# Swapping residues in a nanobody against GreA

The target is transcription elongation factor GreA from Candidatus Uhrbacteria.

Target sequence: MRVPTRKSEILAASKQQEEDLHMTPAAIERMKRDLARLLETERPEMIKEVQRTAEMGDFSENFAYQQAKHALRRINTRIMTLEDKIKRAIPITKSDGDVVALGATVVVESDGREQTFEIVGPSETNPTRGRISHLSPLGRALIGRRVGESVMLETGKSFLIRELR

Starting nanobody, with each chain numbered sequentially from its first residue: QVQLVQSGGGLVQAGGSLRLSCAASVRISSINDMGWYRQAPGKQRELVADILSKGRTNYADSGKGRFTISRDNAKNTVYLQMNRLKPEDTAVYYCHAFILGGGGTEAWGQGTQVTVSS

Modelled complex:
């Protein structure tokens, strides 16, 4: 069984996963449900297993006890990670304004061709469906703009904002 | 929260002995297990030995037959006697406590350097 890592090492690993925590309300609710299941079901069940294996007097091996403790550590790490992510999550809300913001759907024109993009957080990108990160070059250029404005990327490519939904 | 205060350690010649001590801020009979882990530079922290509240002891293969864990409930202290020390025993040694109450919490001592010279 691996020695559990210090709390600072766990937090550093979370930091390396990019600290942008913009998430849809649905994703946040899924995390809350997972947290509830861990707190109400998985952890209590594993606590009972730790107790059971600690009291097995006819076993000279410590394997079952250490395995139960290891599993409980994993559960507690998942709980701590979810609690931190839920606390730090920034809900993505759809904008009603005429200014491009996170959560907006934007129709742009470049070289006579229209493209539709949804501006999302980095964890929700899906290039095949037109979901781009607000941190991408195009996403950054579009944030704060209005219908009728044009934006230019460092590549020189220009996009005219035709519609904001 | 359980606090663990370590003492002992230091520099010793190969073949020598050291005794590590770890005092807990609560009665050790209420702690599910206590023991030591060690970590050499560039390596993962590993279990050395532990003792459960009812007295069952466990030892890692690396120290089996050379190390003895024991406790003194009156002093709230757990001891690790390390005999026939080898250079590969050089590491920082950490006292550890596992408390099942509150969902399974853990406490760590501050660490003590053990250096075994050849």
């Amino acid at each position: 069984m691996r020695v559990p890592t210090r709390k600072s090492e766990i937090l550093a690993a979370s930091k390396q996963q990019e600290e942008d925590l913009h998430m849809t309300p649905a994703a946040i609710e899924r995390m809350k449900r997972d947290l509830a299941r861990l707190l109400e079901t998985e952890r209590p069940e594993m606590i009972k297993e730790v107790q059971r294996t600690a009291e097995m007097g006819d076993f000279s091996e410590n394997f079952a006890y250490q395995q139960a403790k290891h599993a409980l550590r994993r559960i507690n790490t998942r709980i701590m990670t979810l609690e931190d992510k839920i606390k730090r999550a920034i809900p993505i809300t759809k904008s009603d304004g005429d200014v491009v913001a996170l959560g907006a759907t934007v129709v742009v024109e470049s070289d006579g061709r229209e493209q539709t993009f949804e501006i999302v957080g980095p964890s929700e990108t899906n290039p095949t469906r037109g979901r781009i990160s607000h941190l991408s070059p195009l996403g950054r250029a579009l944030i704060g703009r209005r219908v009728g404005e044009s934006v230019m990327l460092e590549t020189g490519k220009s996009f005219l904002i035709r519609e904001l939904r | 929260q359980v606090q663990l205060v370590q003492s002992g350690g230091g520099l010793v010649q190969a073949g020598g002995s050291l005794r590590l001590s770890c005092a807990a801020s609560v009665r050790i009979s209420s702690i599910n297990d206590m023991g030591w882990y060690r970590q050499a530079p560039g390596k993962q922290r590993e279990l050395v030995a532990d003792i459960l509240s009812k007295g069952r002891t466990n030892y890692a293969d690396s120290g089996k037959g050379r190390f003895t864990i024991s406790r003194d409930n009156a002093k709230n202290t757990v001891y690790l006697q390390m005999n026939r020390l080898k250079p590969e025993d050089t590491a920082v040694y950490y006292c550890h406590a596992f408390i099942l109450g509150g969902g399974g919490t853990e406490a760590w001592g501050q660490g003590t350097q053990v250096t075994v010279s050849s």

Every structure and every effect on binding described here comes from a structure prediction model's judgment of the interface; nothing was measured.

## 1. R56Q + G104N

What happens if the starting nanobody, the first running best, takes R56Q in CDR2 and G104N in CDR3?

Result: The variant is predicted to destabilize the complex strongly, so both swaps are dropped. In the running best, Arg56 hydrogen-bonds to the target's Asn62 and to the backbone of its Met56, while the backbone of Gly104 hydrogen-bonds to the target's Asn76. The variant's pose is too uncertain to show what replaces these. Losing arginine's charge and length may matter, but the two swaps can't be separated.

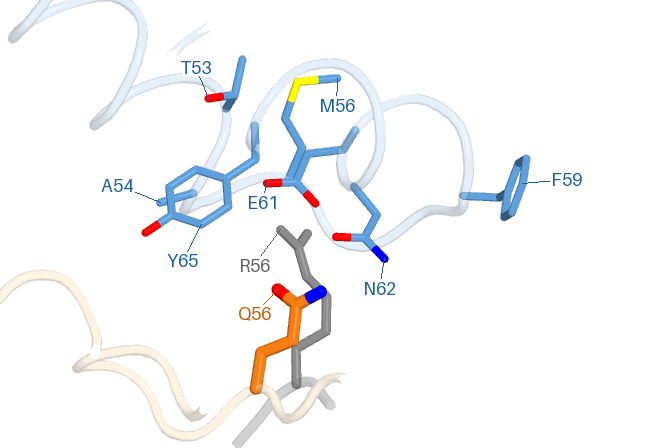
Close-up of R56Q, with the old side chain gray, the new one orange and target residues including Met56 and Asn62 blue. The close-ups each come from a single predicted structure, whose polar contacts are dashed; the text goes by what most predictions agree on, which may be fewer bonds.

## 2. R56L + L100F + G104K

Can a greasy side chain serve at 56, with a larger aromatic at 100 and a lysine at 104 in CDR3?

Result: Binding is predicted to diminish greatly, and the running best stays the same. Leu56 cannot make the side-chain hydrogen bonds of Arg56, a likely part of the problem. Leu100 had packed against the target's Ile47, Val50 and Gln51, but no reliable pose shows how Phe100 or Lys104 sits.

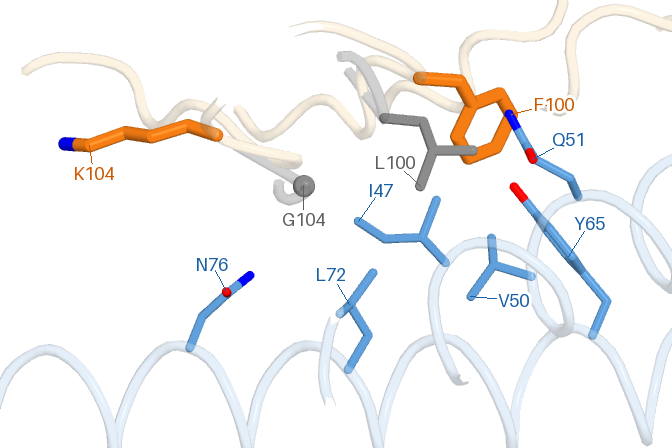
Close-up of L100F and G104K, with target residues including Ile47, Val50, Gln51 and Asn76.

## 3. L52R + G104S

Does CDR2 position 52 accept a long, charged side chain, combined with a small polar one at 104?

Result: This variant is predicted to impair binding, and neither swap is kept. Leu52 packs on the target's Tyr65 in the running best. Arginine brings charge to that nonpolar contact, a plausible cost, though the new pose is not dependable and G104S may contribute.

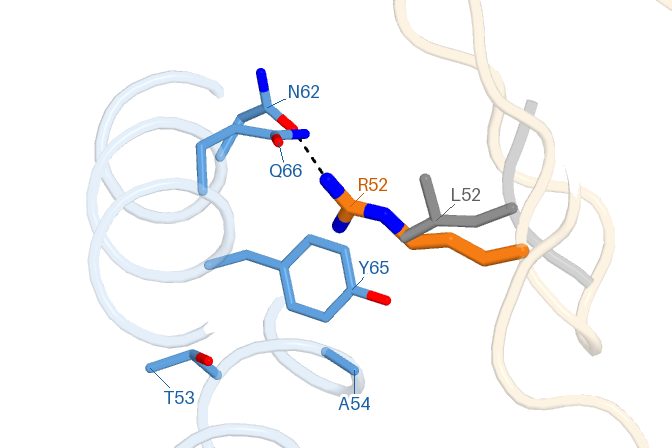
Close-up of L52R, with target residues including Ala54, Asn62 and Tyr65.

## 4. D33Y + F98Y + E106Q

What if two acids are neutralized, Asp33 in CDR1 and Glu106 in CDR3, while Phe98 gains a hydroxyl?

Result: The complex is predicted to be far less stable, so the swaps are discarded. Asp33 had a salt bridge with the target's Lys69 and a hydrogen bond to its Tyr65; Glu106 had a salt bridge with its Arg73. Neither Tyr33 nor Gln106 carries the charge for those salt bridges, which probably hurts. Phe98 had packed on Val50, Lys69 and Leu72, but the fate of Tyr98 is unclear.

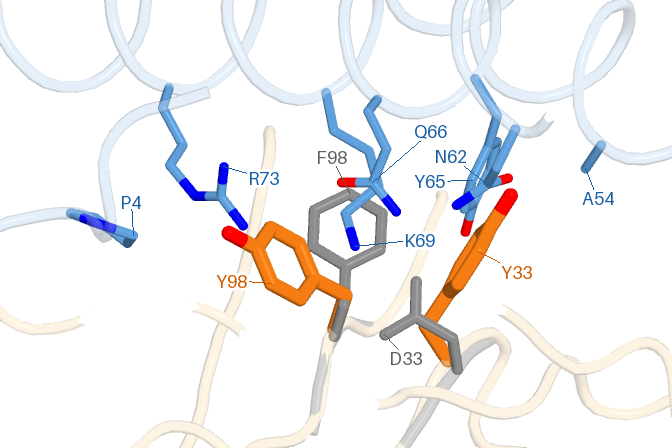
Close-up of F98Y and D33Y, the variant laid onto the earlier design's pose, with target residues including Tyr65, Lys69 and Arg73.

## 5. N32D + T57I

How does the running best respond to an acid at 32 in CDR1 and a branched nonpolar side chain at 57 in CDR2?

Result: The pair is predicted to improve binding, and both swaps carry forward. Their own contacts don't explain it: Asn32 only grazed the target's Tyr65, Thr57 had no lasting contact, and neither replacement gains one. Elsewhere, the binder's Lys54 forms a salt bridge with the target's Glu55, and Arg56 hydrogen-bonds to the backbone of Thr53.

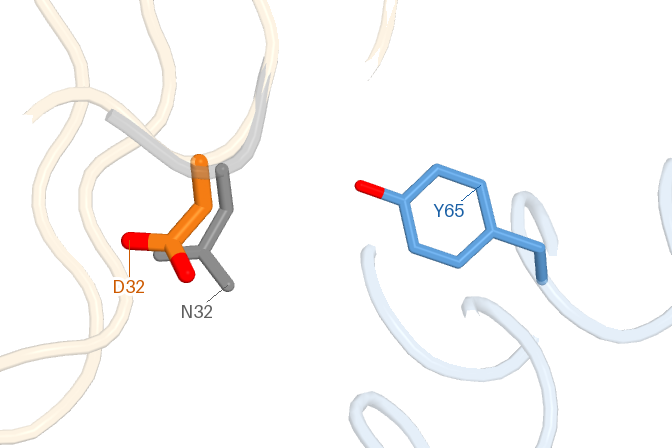
Close-up of N32D beside the target's Tyr65.

## 6. D32M + K54N + N58Y

What follows when Asp32 becomes methionine, Lys54 a shorter neutral residue and Asn58 an aromatic one?

Result: The variant is predicted to stabilize the complex, and all three swaps join the running best. Met32 now packs on the target's Tyr65, a contact that a nonpolar side chain may suit better than an acid. Asn54 trades the salt bridge with Glu55 for a hydrogen bond to the backbone of Ala54. Tyr58 still packs on Asn62 but loses the hydrogen bond Asn58 made there. Arg56 moves its backbone partner from Thr53 to Ala54, and Phe98 leaves Val50.

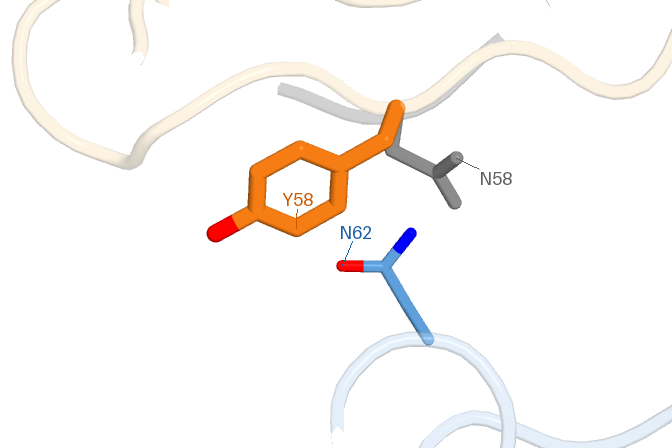
Close-up of N58Y beside the target's Asn62.

## 7. L52A + R56N + G103S

Can the CDR2 side chains at 52 and 56 be trimmed while Gly103 in CDR3 becomes serine?

Result: Binding is predicted to be impaired, and the running best is unchanged. Leu52 packed on the target's Ala54 and Tyr65; Ala52 reaches nothing steadily. Asn56 merely grazes Gly57, losing Arg56's hydrogen bonds to the backbone of Ala54 and Met56 and its packing on Glu55. Ser103 keeps the backbone hydrogen bond to Asn76 and adds packing on Arg43, and Phe98 regains Val50. Smaller side chains at 52 and 56 probably cost more than these gains return.

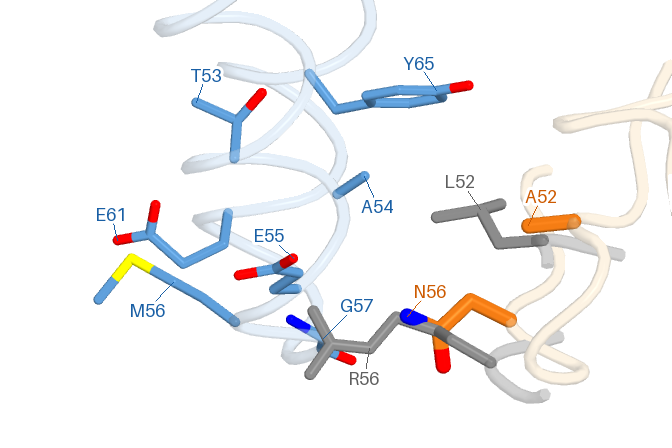
Close-up of R56N and L52A, with target residues including Ala54, Glu55, Met56 and Tyr65.

## 8. D50S + G101A + E106D

What is the effect of removing the acid at 50 in CDR2, adding a methyl at 101 and shortening the acid at 106?

Result: This combination is predicted to boost binding, and its three swaps are retained. The contacts give no clear reason. Ser50 loses Asp50's hydrogen bond to the target's Gln66, and position 101 has no steady contact before or after. Asp106 preserves the salt bridge with Arg73, and Phe98 now packs on Arg73 too.

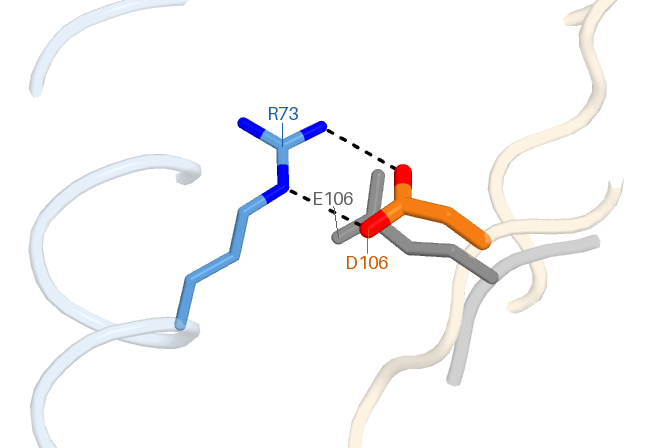
Close-up of E106D beside the target's Arg73.

## 9. R56P + F98I + D106Q

Does the running best tolerate a proline at 56, a nonaromatic side chain at 98 and a neutral one at 106?

Result: A large loss of stability is predicted for the complex, and the swaps are rejected. Arg56 had hydrogen-bonded to the backbone of the target's Ala54, Met56 and Gly57 and packed on Glu55 and Phe59. Phe98 had packed on Lys69 and Arg73, and Asp106 held its salt bridge with Arg73. Proline and glutamine both remove charge, a likely handicap, but the pose is too doubtful to trace each effect.

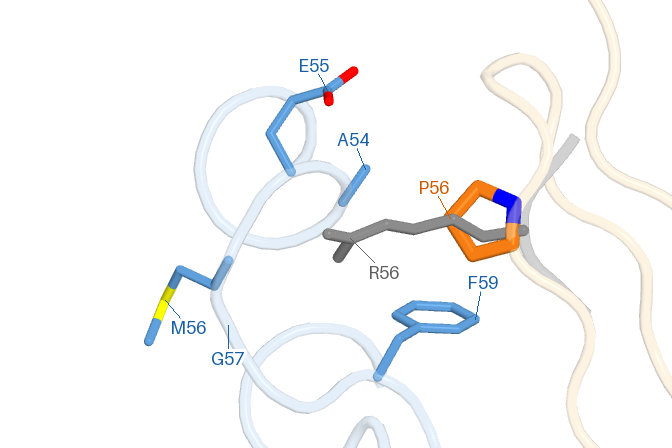
Close-up of R56P, the variant laid onto the earlier design's pose, with target residues including Ala54, Glu55, Met56 and Phe59.

## 10. L52I + I57Y + G103D

Can an acid at 103 add a useful contact while 52 changes shape and 57 becomes aromatic?

Result: The variant is predicted to diminish binding severely, so nothing is carried forward. Asp103 does gain a salt bridge with the target's Arg43 and keeps the backbone hydrogen bond to Asn76. Yet Ile52 only grazes Ala54 and Asn62, where Leu52 packed on Ala54, Phe59 and Tyr65, and Tyr57 loses a slight touch on Phe59. Asn54 loses Glu55, Arg56 loses the backbone of Ala54, and Tyr58 loses Asn62. The new salt bridge apparently doesn't offset these losses.

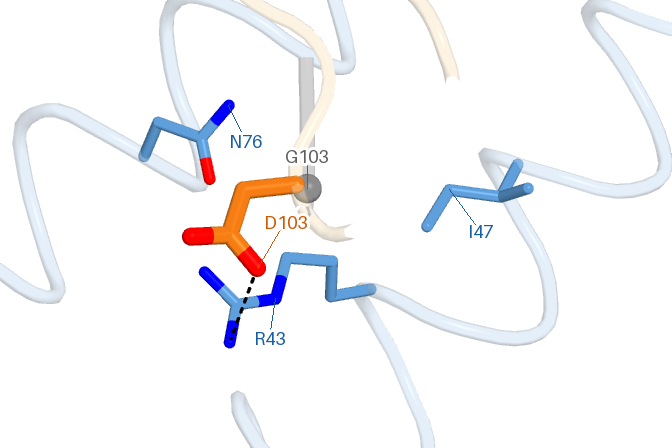
Close-up of G103D, with the target's Arg43, Ile47 and Asn76.

## 11. N54H + H96Q

What do a larger ring at 54 in CDR2 and a glutamine at 96 in CDR3 do?

Result: The complex is predicted to be destabilized, and the running best stands. His54 keeps the hydrogen bond to the backbone of Ala54 but loses the one to Glu55. Gln96, like His96, only brushes Arg73. Arg56 also gives up its hydrogen bonds to the backbone of Ala54 and Met56. These CDR2 losses are consistent with the decline.

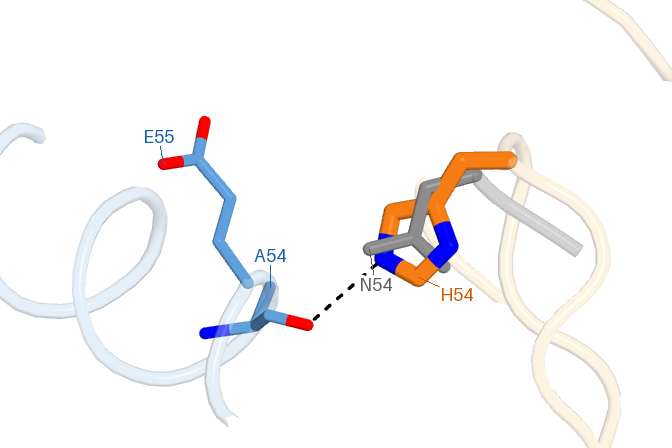
Close-up of N54H, with the target's Ala54 and Glu55.

## 12. L52Q + F98W + D106E

How does the interface take a polar side chain at 52, a bigger aromatic at 98 and a longer acid at 106?

Result: Binding is predicted to be much impaired, and all three swaps are dropped. Gln52 makes only faint contact with Ala54, Phe59 and Tyr65, plausibly because it is more polar than leucine. Trp98 keeps Lys69 but exchanges Arg73 for Leu72. Glu106 retains the salt bridge with Arg73, while Asn54 loses the backbone of Ala54.

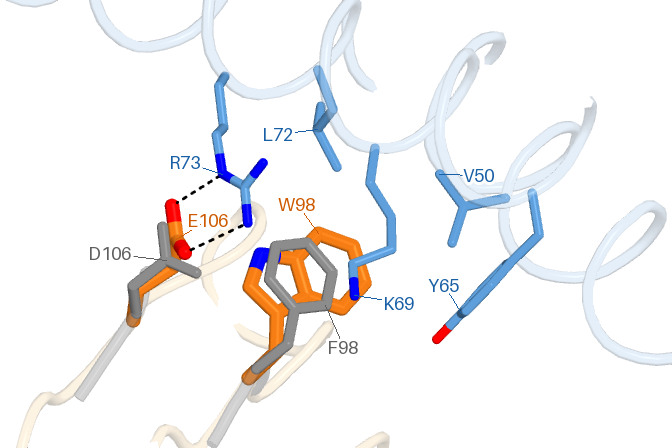
Close-up of F98W and D106E, with target residues including Lys69, Leu72 and Arg73.

## 13. I57V + G103L + D106I

Could nonpolar side chains at 103 and 106 work, with a slightly smaller one at 57?

Result: The variant is predicted to be far less stable in complex, leaving the running best in place. Ile106 packs on Arg73 but, being uncharged, cannot keep the salt bridge, a probable cost. Leu103 adds packing on Arg43 and keeps its backbone hydrogen bond to Asn76, but Gly104 loses its own. Val57 grazes Phe59 as Ile57 did, and Phe98 leaves Arg73.

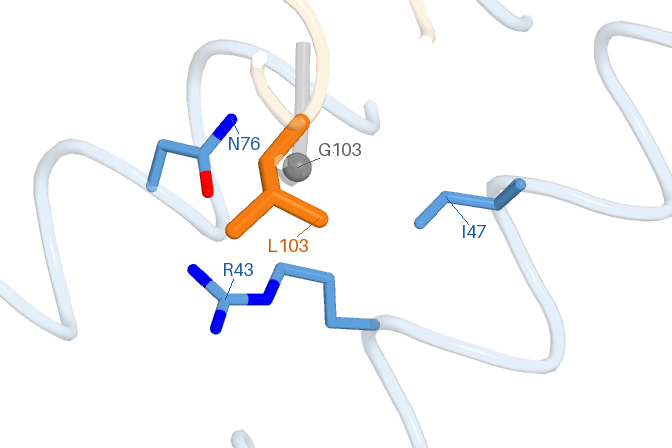
Close-up of G103L, with the target's Arg43, Ile47 and Asn76.

## 14. L52M + Y58F + L100I

Are conservative changes at 52, 58 and 100 interchangeable with what they replace?

Result: They are predicted to diminish binding, and none is kept. Met52 holds Ala54 and Tyr65 but loses Phe59. Phe58, without tyrosine's hydroxyl, loses Ser60 and Asn62. Ile100 keeps Ile47 and Val50 but not Gln51. Met32 gains Gln51, while Asn54 loses both its hydrogen bonds and Phe98 loses Arg73. Many small losses together may explain the drop.

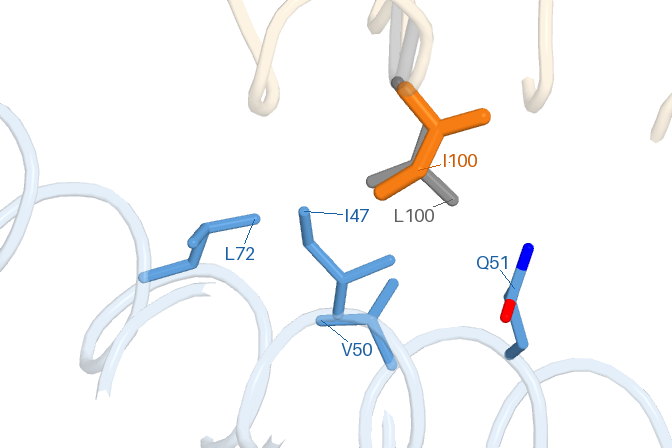
Close-up of L100I, with the target's Ile47, Val50, Gln51 and Leu72.

## 15. D33N + L100F + G103N

What if Asp33 loses its charge while 100 becomes aromatic and 103 gains an amide?

Result: The swaps are predicted to impair binding heavily, and they are not adopted. Neutral Asn33 cannot keep the salt bridge with Lys69, a likely factor; it also loses Tyr65 and only skims Ala54. Phe100 keeps Ile47 and Gln51 but not Val50. Asn103 adds Arg43 and keeps its backbone bond to Asn76. The whole pose shifts, with Met32 and Leu52 both leaving Tyr65, so no single swap can be blamed.

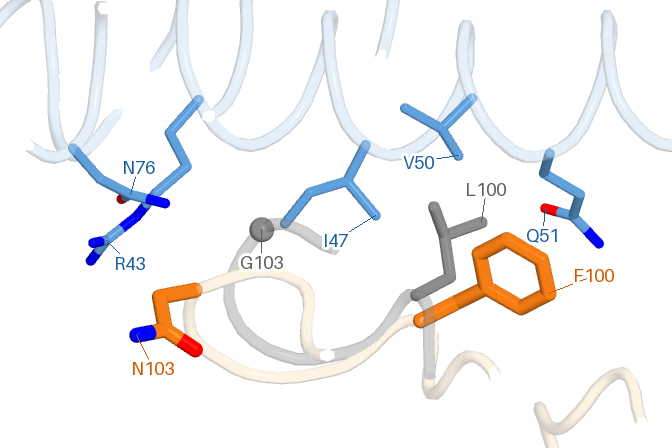
Close-up of L100F and G103N, the old binder laid onto the new pose, with target residues including Ile47, Val50, Gln51 and Asn76.

## The overall best

The best design is the variant from trial 8, predicted to bind far better than the start, with a moderately confident interface. It differs by N32M, D50S, K54N, T57I, N58Y, G101A and E106D.

Final sequence: QVQLVQSGGGLVQAGGSLRLSCAASVRISSIMDMGWYRQAPGKQRELVASILSNGRIYYADSGKGRFTISRDNAKNTVYLQMNRLKPEDTAVYYCHAFILAGGGTDAWGQGTQVTVSS

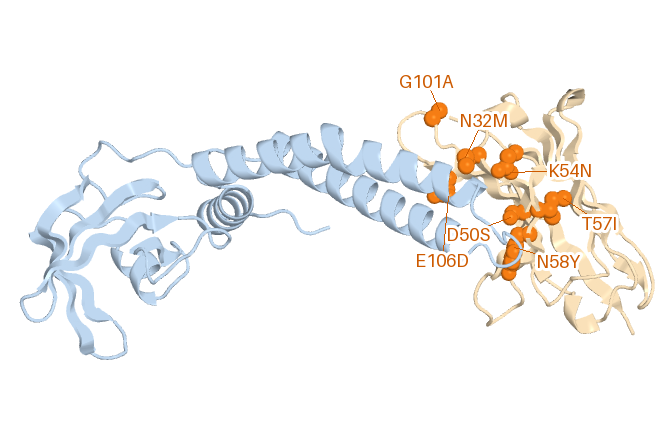
The whole final complex, target pale blue and binder pale orange, with side chains that differ from the start as orange spheres.

## What this target wants from a binder

The predictions favor acids facing the target's basic residues: Asp33 for Lys69, and Asp or Glu at 106 for Arg73. Neutral replacements at either position appear only in losing variants.

In CDR2, they favor leucine at 52, against Ala54, Phe59 and Tyr65, and arginine at 56, reaching the backbone of the 54–57 stretch. Every replacement tried at these two positions came with a loss. Asn54 and Tyr58 look favorable, as does nonpolar Met32 against Tyr65, though they arrived together.

In CDR3, phenylalanine at 98 and leucine at 100 are the safest choices; even close relatives fared worse in company. Glycines at 103 and 104 supply backbone hydrogen bonds to Asn76. Side chains at 103 can add contact with Arg43, yet no variant carrying one was predicted to improve.

Avoid giving up these charges, trimming or polarizing position 52, or counting a new contact as a gain when others vanish. Because every variant combined swaps, these are leanings, not isolated effects.